# A minibinder against a Eubacterium leucine-rich repeat protein

A phenylalanine on a loop is the landmark of this site on a leucine-rich repeat domain-containing protein from Eubacterium. The binder is a 94-residue minibinder. All structures and effects described here are computed predictions, not measurements.

Target: VTIPEGITRIRFEAFKNCESLSTVNFNAVNCEGTVSPVFAGCKNLKTINIGSKVTLIGSYMFANVPAENIVLPTSVKEIDNDAFANS

Starting binder: LSFILFKDLSDEKLKEVYKEFKNDKDLAKEFFRYLKENRERFLKMIKTLSKEQLEKINHFLGQVIDIIEDDIEDKDLLNSAKEMARAAQRLINQ

Folding the sequences together gives this model.
Amino acid sequence: VTIPEGITRIRFEAFKNCESLSTVNFNAVNCEGTVSPVFAGCKNLKTINIGSKVTLIGSYMFANVPAENIVLPTSVKEIDNDAFANS
Amino acid sequence: LSFILFKDLSDEKLKEVYKEFKNDKDLAKEFFRYLKENRERFLKMIKTLSKEQLEKINHFLGQVIDIIEDDIEDKDLLNSAKEMARAAQRLINQ
Repeated sequence: VTIPEGITRIRFEAFKNCESLSTVNFNAVNCEGTVSPVFAGCKNLKTINIGSKVTLIGSYMFANVPAENIVLPTSVKEIDNDAFANS
Repeated sequence: LSFILFKDLSDEKLKEVYKEFKNDKDLAKEFFRYLKENRERFLKMIKTLSKEQLEKINHFLGQVIDIIEDDIEDKDLLNSAKEMARAAQRLINQ
């Protein structure tokens, strides 16, 4: 799945339990955080690619994901609380 | 609405309240004003709950936040609602 540059909000449970999701291309420049893990139950999500224009990693955006070695581009200015909780 | 909703956390009752909030967003905002005014009681109460109950609270609050977020002018109220849902999530993660 690719999250486009212009996305500022992910709807509640939009990606909950997406067990077939293996790769996220997160390109959203300034996407707000949530109140619970965005990719909750995505047990096969092993690859997260953060786009080079991303400035914000919002709360819980990559919490509780199985992905390893997530690389942050130098464009990231803010990482909100719990953005990578249990990851 | 009062903390009695959280003492009886049946899925059926939470669904009924969610339907009411979906049909009347001002009622949903009043609920969050009540929680904000009673923040310390809420925070104390969630520390006594099981992880299953905390998951129900976090899920319910997330649903209600989602339906009012686009229409709410009071940013402090919205932020307070989010922080209370996050407080439950932090306990789930312990």

The binder's helix 4 lies against that phenylalanine, the target's F12, and reaches the target's R9 and R11. Helix 5 covers the target's E32, V35 and Y60. Each trial alters the working design, meaning the best so far, and is compared with it.

## The helices over V35, F12 and Y60

Q: Trial 1 changes A to V at position 85. Which is predicted to bind more strongly, the variant or the working design?

A: The working design, by far. The binder's A85, in helix 5, packs against the target's V35, and with valine there the model finds no reliable pose. A branched side chain may fit poorly here.

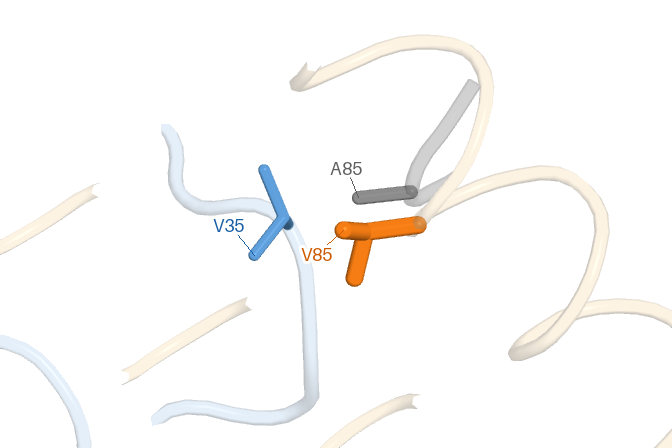
A to V at position 85 near the target's V35, with the old side chain gray, the new one orange and target residues blue. Each close-up shows one of several predicted models, with close polar atoms joined by dashes; the text goes by what most predictions agree on, which may be fewer bonds.

Q: Trial 2 changes N to H at position 58, E to M at 69 and K to R at 82. Is predicted binding lower or higher?

A: Higher, and this becomes the working design. In helix 4, H58 keeps asparagine's hydrogen bond to the target's V35 backbone and adds packing against F12 and V35. M69 gives up a salt bridge to the target's R9, but packs against R9 and R11 and removes a negative charge near E32. In helix 5, R82 keeps lysine's salt bridge to the target's E32 and also packs against it. Meanwhile the binder's D66 trades its salt bridge to R11 for packing. This trial alone cannot divide the credit.

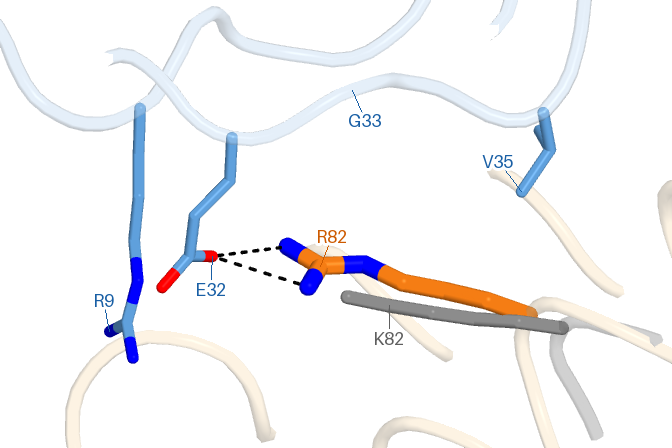
K to R at position 82, with the target's R9, E32, G33 and V35.

Q: Trial 3 changes Q to V at position 63 and R to N at 90. Does this affect predicted binding?

A: It seems to: binding weakens sharply, and no dependable pose emerges. The binder's Q63 rests on the target's F12, while R90 only grazes the target's Y60 and D82. Both replacements are shorter, and either could be responsible.

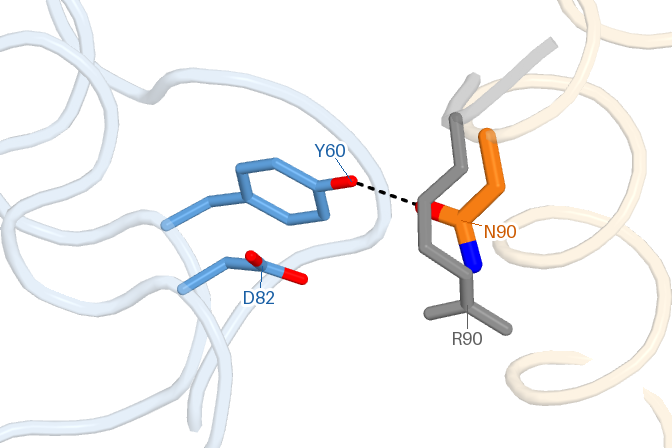
R to N at position 90, with the target's Y60 and D82.

Q: Trial 4 changes L to R at position 78 and R to E at 86. What does that do to predicted binding?

A: It impairs binding severely, leaving the placement uncertain. The binder's R86 hydrogen-bonds to the target's T34 backbone and lies across V35 and Y60. Glutamate lacks its reach and its hydrogen-bond donors. Arginine at 78 may also repel the target's R9, which leucine just brushes.

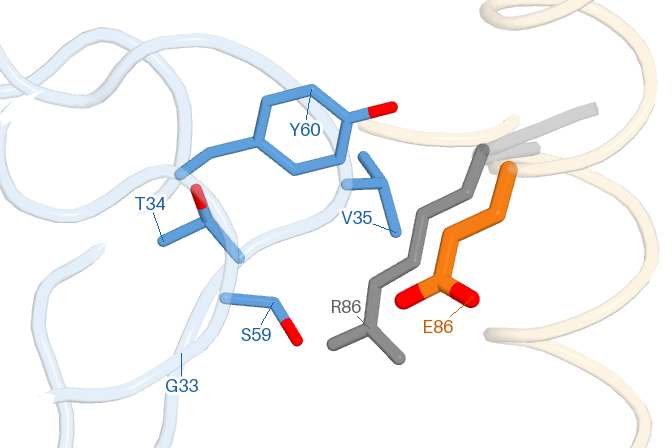
R to E at position 86, with the target's T34, V35 and Y60.

## The charged edge around R9 and E32

Q: Trial 5 changes R to L at position 82. Which design is predicted to bind more strongly?

A: The working design. Leucine cannot form arginine's salt bridge to the target's E32 and scarcely reaches V35, and the binder's M69 slips off R11. Removing a positive charge near the target's R9 apparently does not compensate.

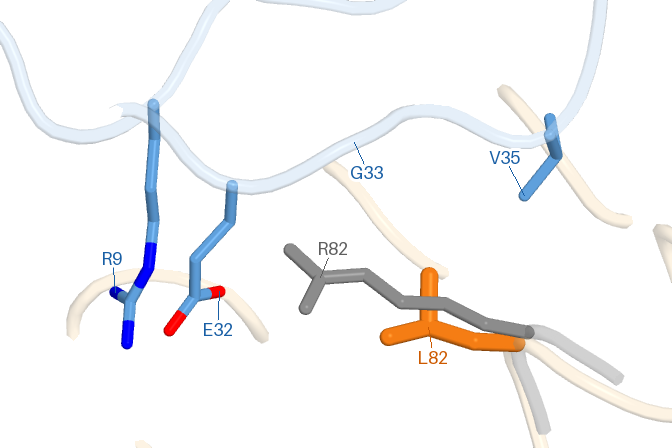
R to L at position 82, with the target's R9, E32 and V35.

Q: Trial 6 changes G to E at position 62, K to E at 75 and L to Y at 78. Is predicted binding lower or higher?

A: Much lower, with no trustworthy pose. The binder's G62 sits close to the target's F12 and V35, where glutamate could crowd the interface. K75 has no lasting target contact and L78 only a marginal one, but neither substitution can be cleared.

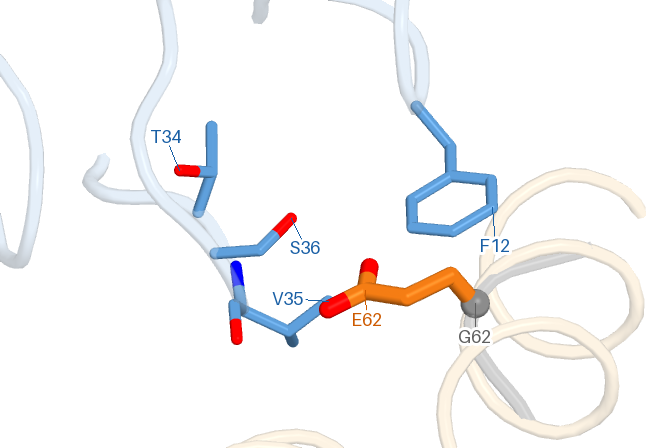
G to E at position 62, laid onto the earlier design's pose, with the target's F12 and V35.

Q: Trial 7 changes M to I at position 69. Does this affect predicted binding?

A: It seems to: binding weakens greatly. Isoleucine keeps the backbone hydrogen bond and packing with the target's R9, but both it and the binder's D66 lose their packing on R11. Methionine's long, flexible chain probably suits the neighboring arginines better than a short, branched one.

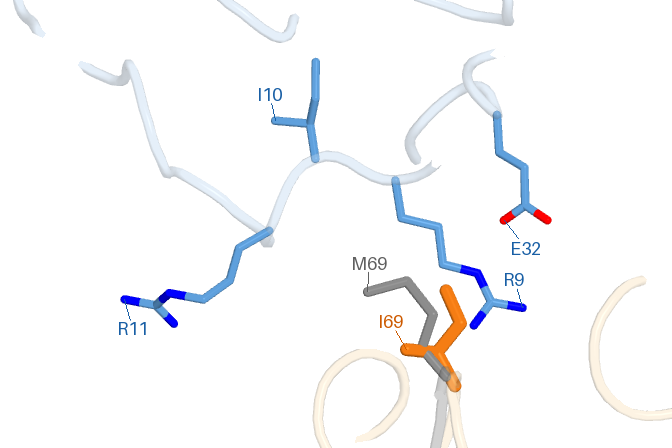
M to I at position 69, with the target's R9, I10 and R11.

Q: Trial 8 changes M to G at position 69 and R to E at 82. What happens to predicted binding?

A: It is badly impaired, and the model cannot place the binder reliably. Glycine removes the side chain lying on the target's R9 and R11, while glutamate would face the target's E32 with a like charge. Either may be enough.

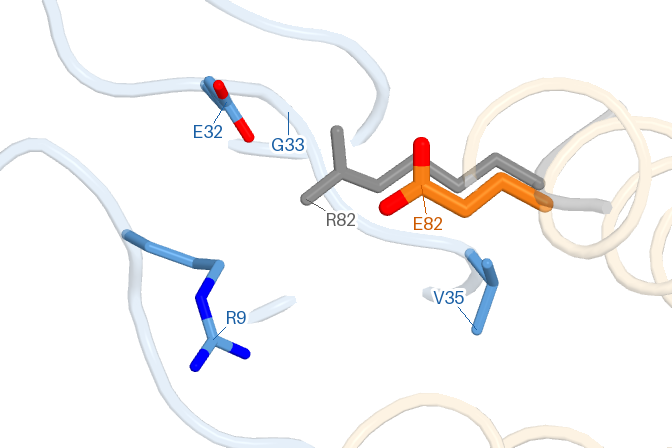
R to E at position 82, with the target's R9, E32 and V35.

Q: Trial 9 changes R to K at position 82. How does the variant rank against the working design?

A: The working design is predicted to bind more strongly. Lysine keeps the salt bridge to the target's E32 and the contact with V35, but loses the packing on E32. This reversal isolates one substitution from trial 2 and suggests that arginine's broad, flat tip contributes something beyond charge.

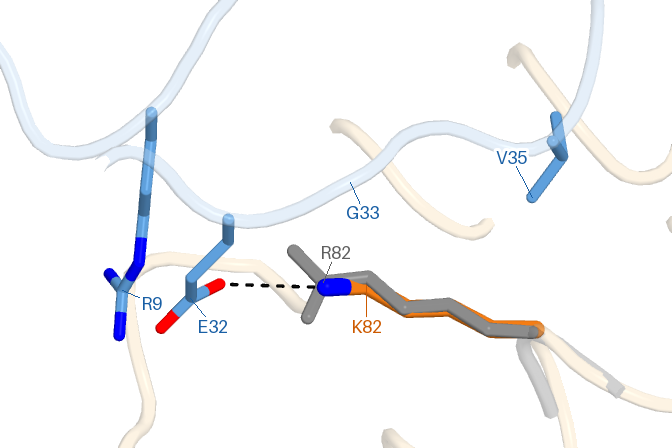
R to K at position 82, with the target's R9, E32 and V35.

## The surface around F12 and its neighbors

Q: Trial 10 changes G to A at position 62, Q to N at 63 and D to E at 66. Is predicted binding lower or higher?

A: Far lower, despite new contacts. A62 packs on the target's F12, N63 leaves F12 to hydrogen-bond with R11, and E66 forms a salt bridge with R11. However, aspartate's hydrogen bond to the F12 backbone disappears, the binder's H58 comes off F12, and M69 loses its R9 hydrogen bond and R11 packing. Together these modest substitutions seem to unseat helix 4.

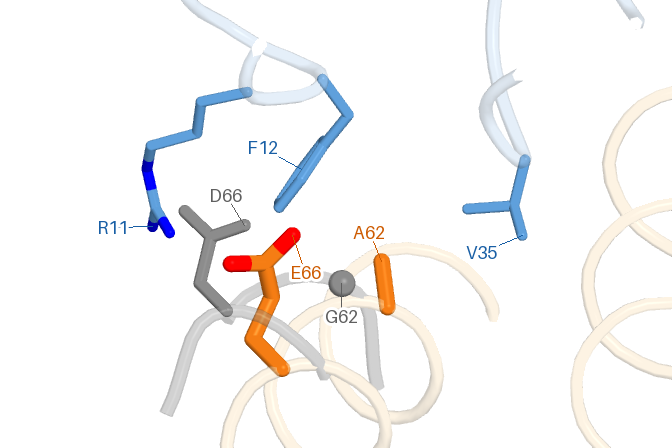
D to E at position 66 and G to A at 62, with the target's R11, F12 and V35.

Q: Trial 11 changes I to L at position 65, A to M at 85 and R to Y at 90. Does this affect predicted binding?

A: It seems to: binding drops steeply, without a credible pose. Methionine may overfill the space where the binder's A85 meets the target's V35. I65 and R90 touch the target only lightly, though their substitutions could contribute.

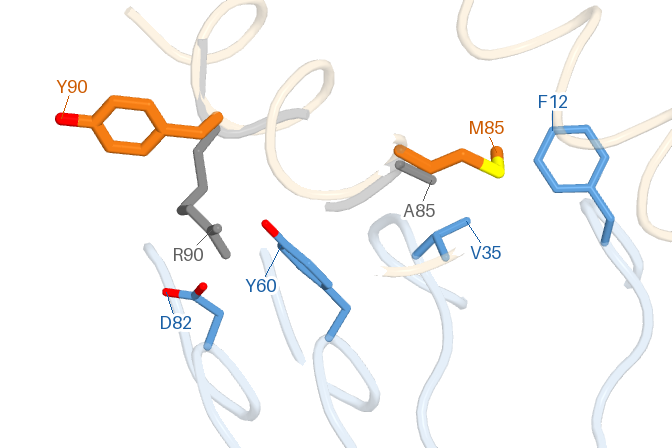
A to M at position 85 and R to Y at 90, with the target's F12, V35, Y60 and D82.

Q: Trial 12 changes G to T at position 62. What does that do to predicted binding?

A: It impairs binding greatly, and no pose is convincing. The binder's glycine hardly touches the target's F12 and V35, so its value is probably the room it leaves. That fits the other variants here, all larger and all losing.

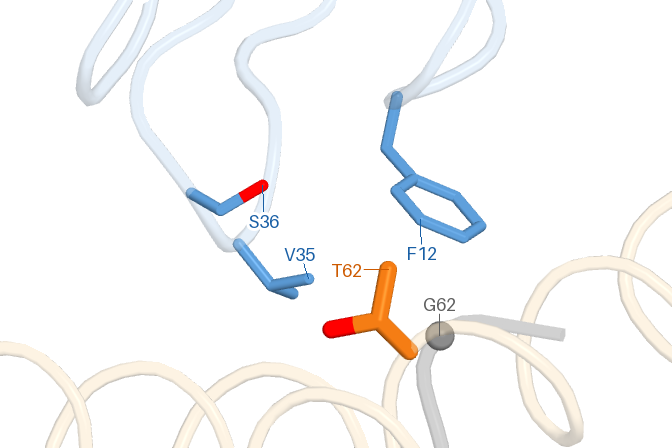
G to T at position 62, with the target's F12, V35 and S36.

## Helix 5 and the surrounding framework

Q: Trial 13 changes K to H at position 75, L to E at 78 and R to H at 82. Which design is predicted to bind more strongly?

A: The working design, by a wide margin. Position 75 stays clear of the target. E78 gains a salt bridge to the target's R9 but sits near the like-charged E32, and H82 keeps V35 while losing E32. The binder's D70 also loses its bridge to R9, and R86 comes off Y60, so the new pairing seems a poor exchange.

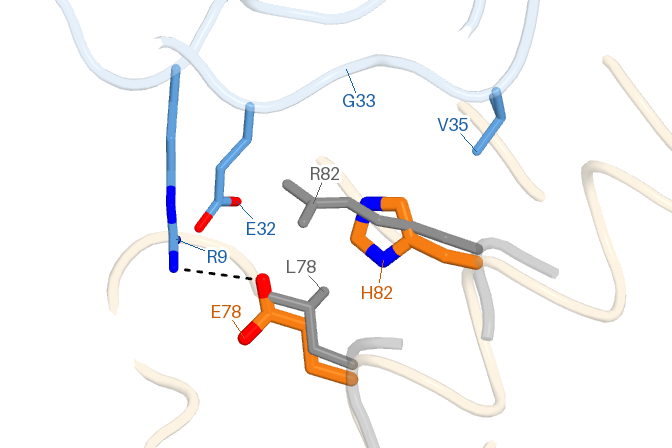
R to H at position 82 and L to E at 78, with the target's R9, E32 and V35.

Q: Trial 14 changes M to N at position 84. Is predicted binding lower or higher?

A: Higher, and N84 joins the working design. Neither side chain at this helix 5 position makes steady contact with the target, so the contacts do not explain the gain.

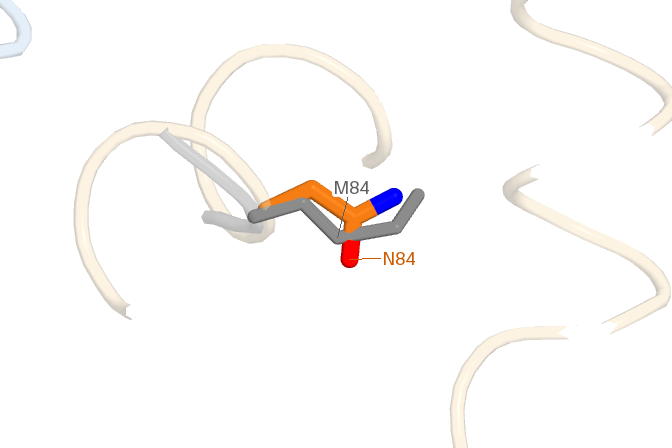
M to N at position 84, with no target residue close enough to draw.

Q: Trial 15 changes V to L at position 17, H to L at 58 and R to Y at 86. Does this affect predicted binding?

A: It seems to: binding weakens drastically, and the pose is unresolved. The binder's V17, in helix 2, is outside the interface. Leucine cannot make H58's hydrogen bond to the target's V35 backbone, and tyrosine is unlikely to reproduce R86's bond to T34. Both losses are plausible causes.

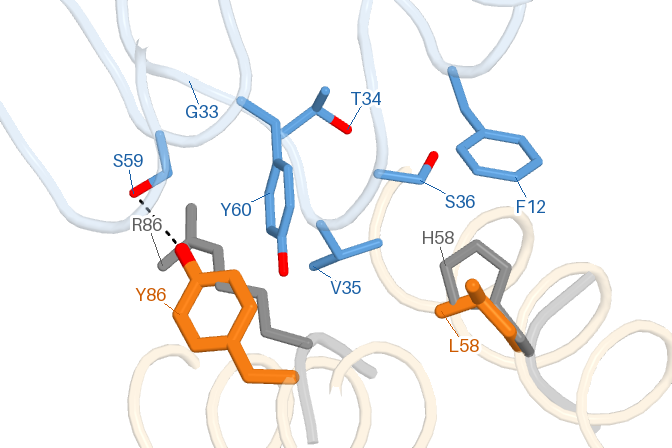
R to Y at position 86 and H to L at 58, with the target's F12, T34, V35 and Y60.

Q: Trial 16 changes Q to H at position 63 and A to V at 85. What happens to predicted binding?

A: It is impaired. H63 still packs on the target's F12 and V85 on V35, but the binder's H58 loses its packing on V35. Unlike in trial 1, valine is accommodated here, perhaps at its neighbor's expense, though H63 may share the blame.

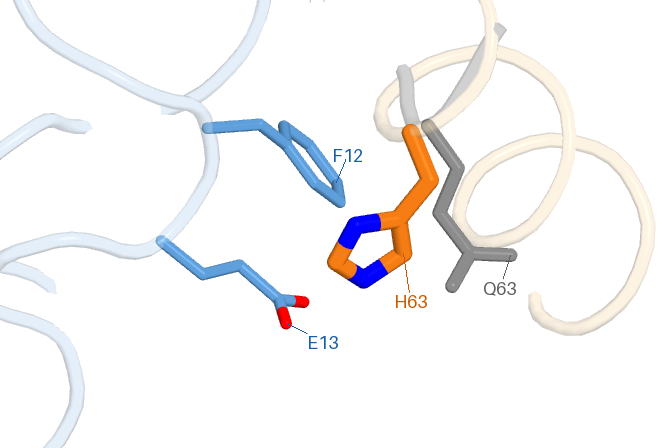
Q to H at position 63, with the target's F12 and E13.

Q: Trial 17 changes K to E at position 22 and Q to Y at 89. Which design is predicted to bind more strongly?

A: The variant, which becomes the working design. In helix 5, Y89 keeps glutamine's packing on the target's S36 and Y60 and adds P37, although the binder's R90 loses a salt bridge to the target's D82. Aromatic rings pack well against proline, making tyrosine the likelier cause. Still, E22, away from the target in helix 2, is not tested separately.

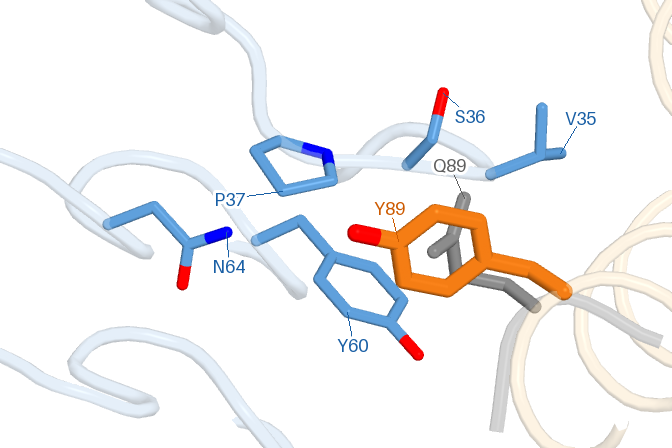
Q to Y at position 89, with the target's S36, P37 and Y60.

## The contacts from R9 to Y60

Q: Trial 18 changes R to L at position 82 and R to Y at 86. Is predicted binding lower or higher?

A: Much lower, and the model settles on no reliable pose. Both binder arginines pack on the target's V35 while making polar contacts, to E32 and the T34 backbone respectively. Leucine alone costs less in trial 5, in an earlier design, suggesting that losing R86 adds to the damage.

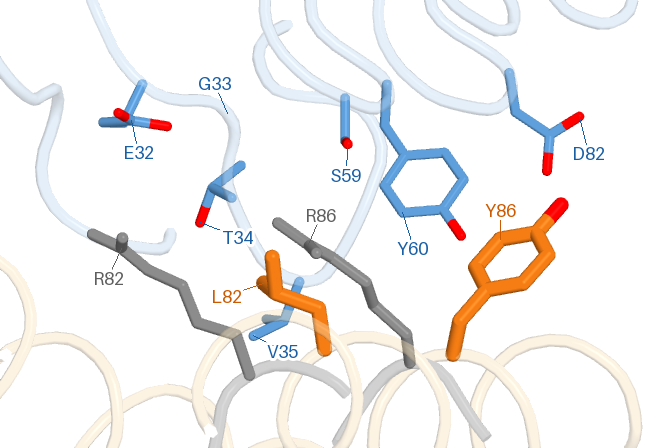
R to Y at position 86 and R to L at 82, with the target's E32, T34, V35 and Y60.

Q: Trial 19 changes D to Y at position 66, M to Y at 69 and R to A at 86. Does this affect predicted binding?

A: It seems to: binding falls heavily, with no secure placement. Bulky rings replace the binder's D66, which hydrogen-bonds to the target's F12 backbone, and M69, which lies on R9. Alanine also removes R86's reach to T34 and Y60. Their separate effects are unknown.

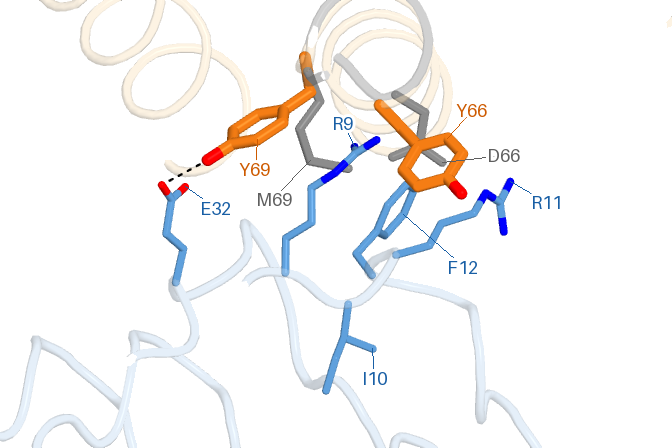
M to Y at position 69 and D to Y at 66, with the target's R9, R11 and F12.

## The whole interface

The best design comes from trial 17 and carries E22, H58, M69, R82, N84 and Y89. It is predicted to bind far better than the start, with a confidently modelled interface.

Final binder: LSFILFKDLSDEKLKEVYKEFENDKDLAKEFFRYLKENRERFLKMIKTLSKEQLEKIHHFLGQVIDIIMDDIEDKDLLNSARENARAAYRLINQ

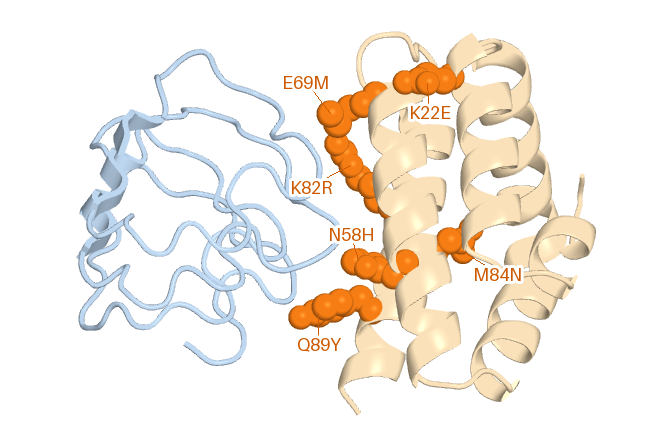
The final complex, with the target pale blue, the binder pale orange and side chains that differ from the start as orange spheres.

On helix 4, the predictions favor side chains that combine packing with hydrogen bonds. The binder's H58 and D66 bond to the target's backbone at V35 and F12, and both join H59 and Q63 in packing around F12. Flexible M69 lies on the target's R9, with which the binder's D70 forms a salt bridge.

On helix 5, they favor arginine at 82 against the target's E32, arginine at 86 across T34, V35 and Y60, and probably tyrosine at 89 over P37. Asparagine at 84 helps for reasons the contacts leave open.

They also favor keeping glycine at 62 and alanine at 85, where space beside the target's V35 appears tight. The changes to avoid are added bulk at those positions, isoleucine at 69 and replacing either arginine, though the evidence at 86 comes only from combined substitutions. A new salt bridge does not rescue the variants that lose existing contacts around it.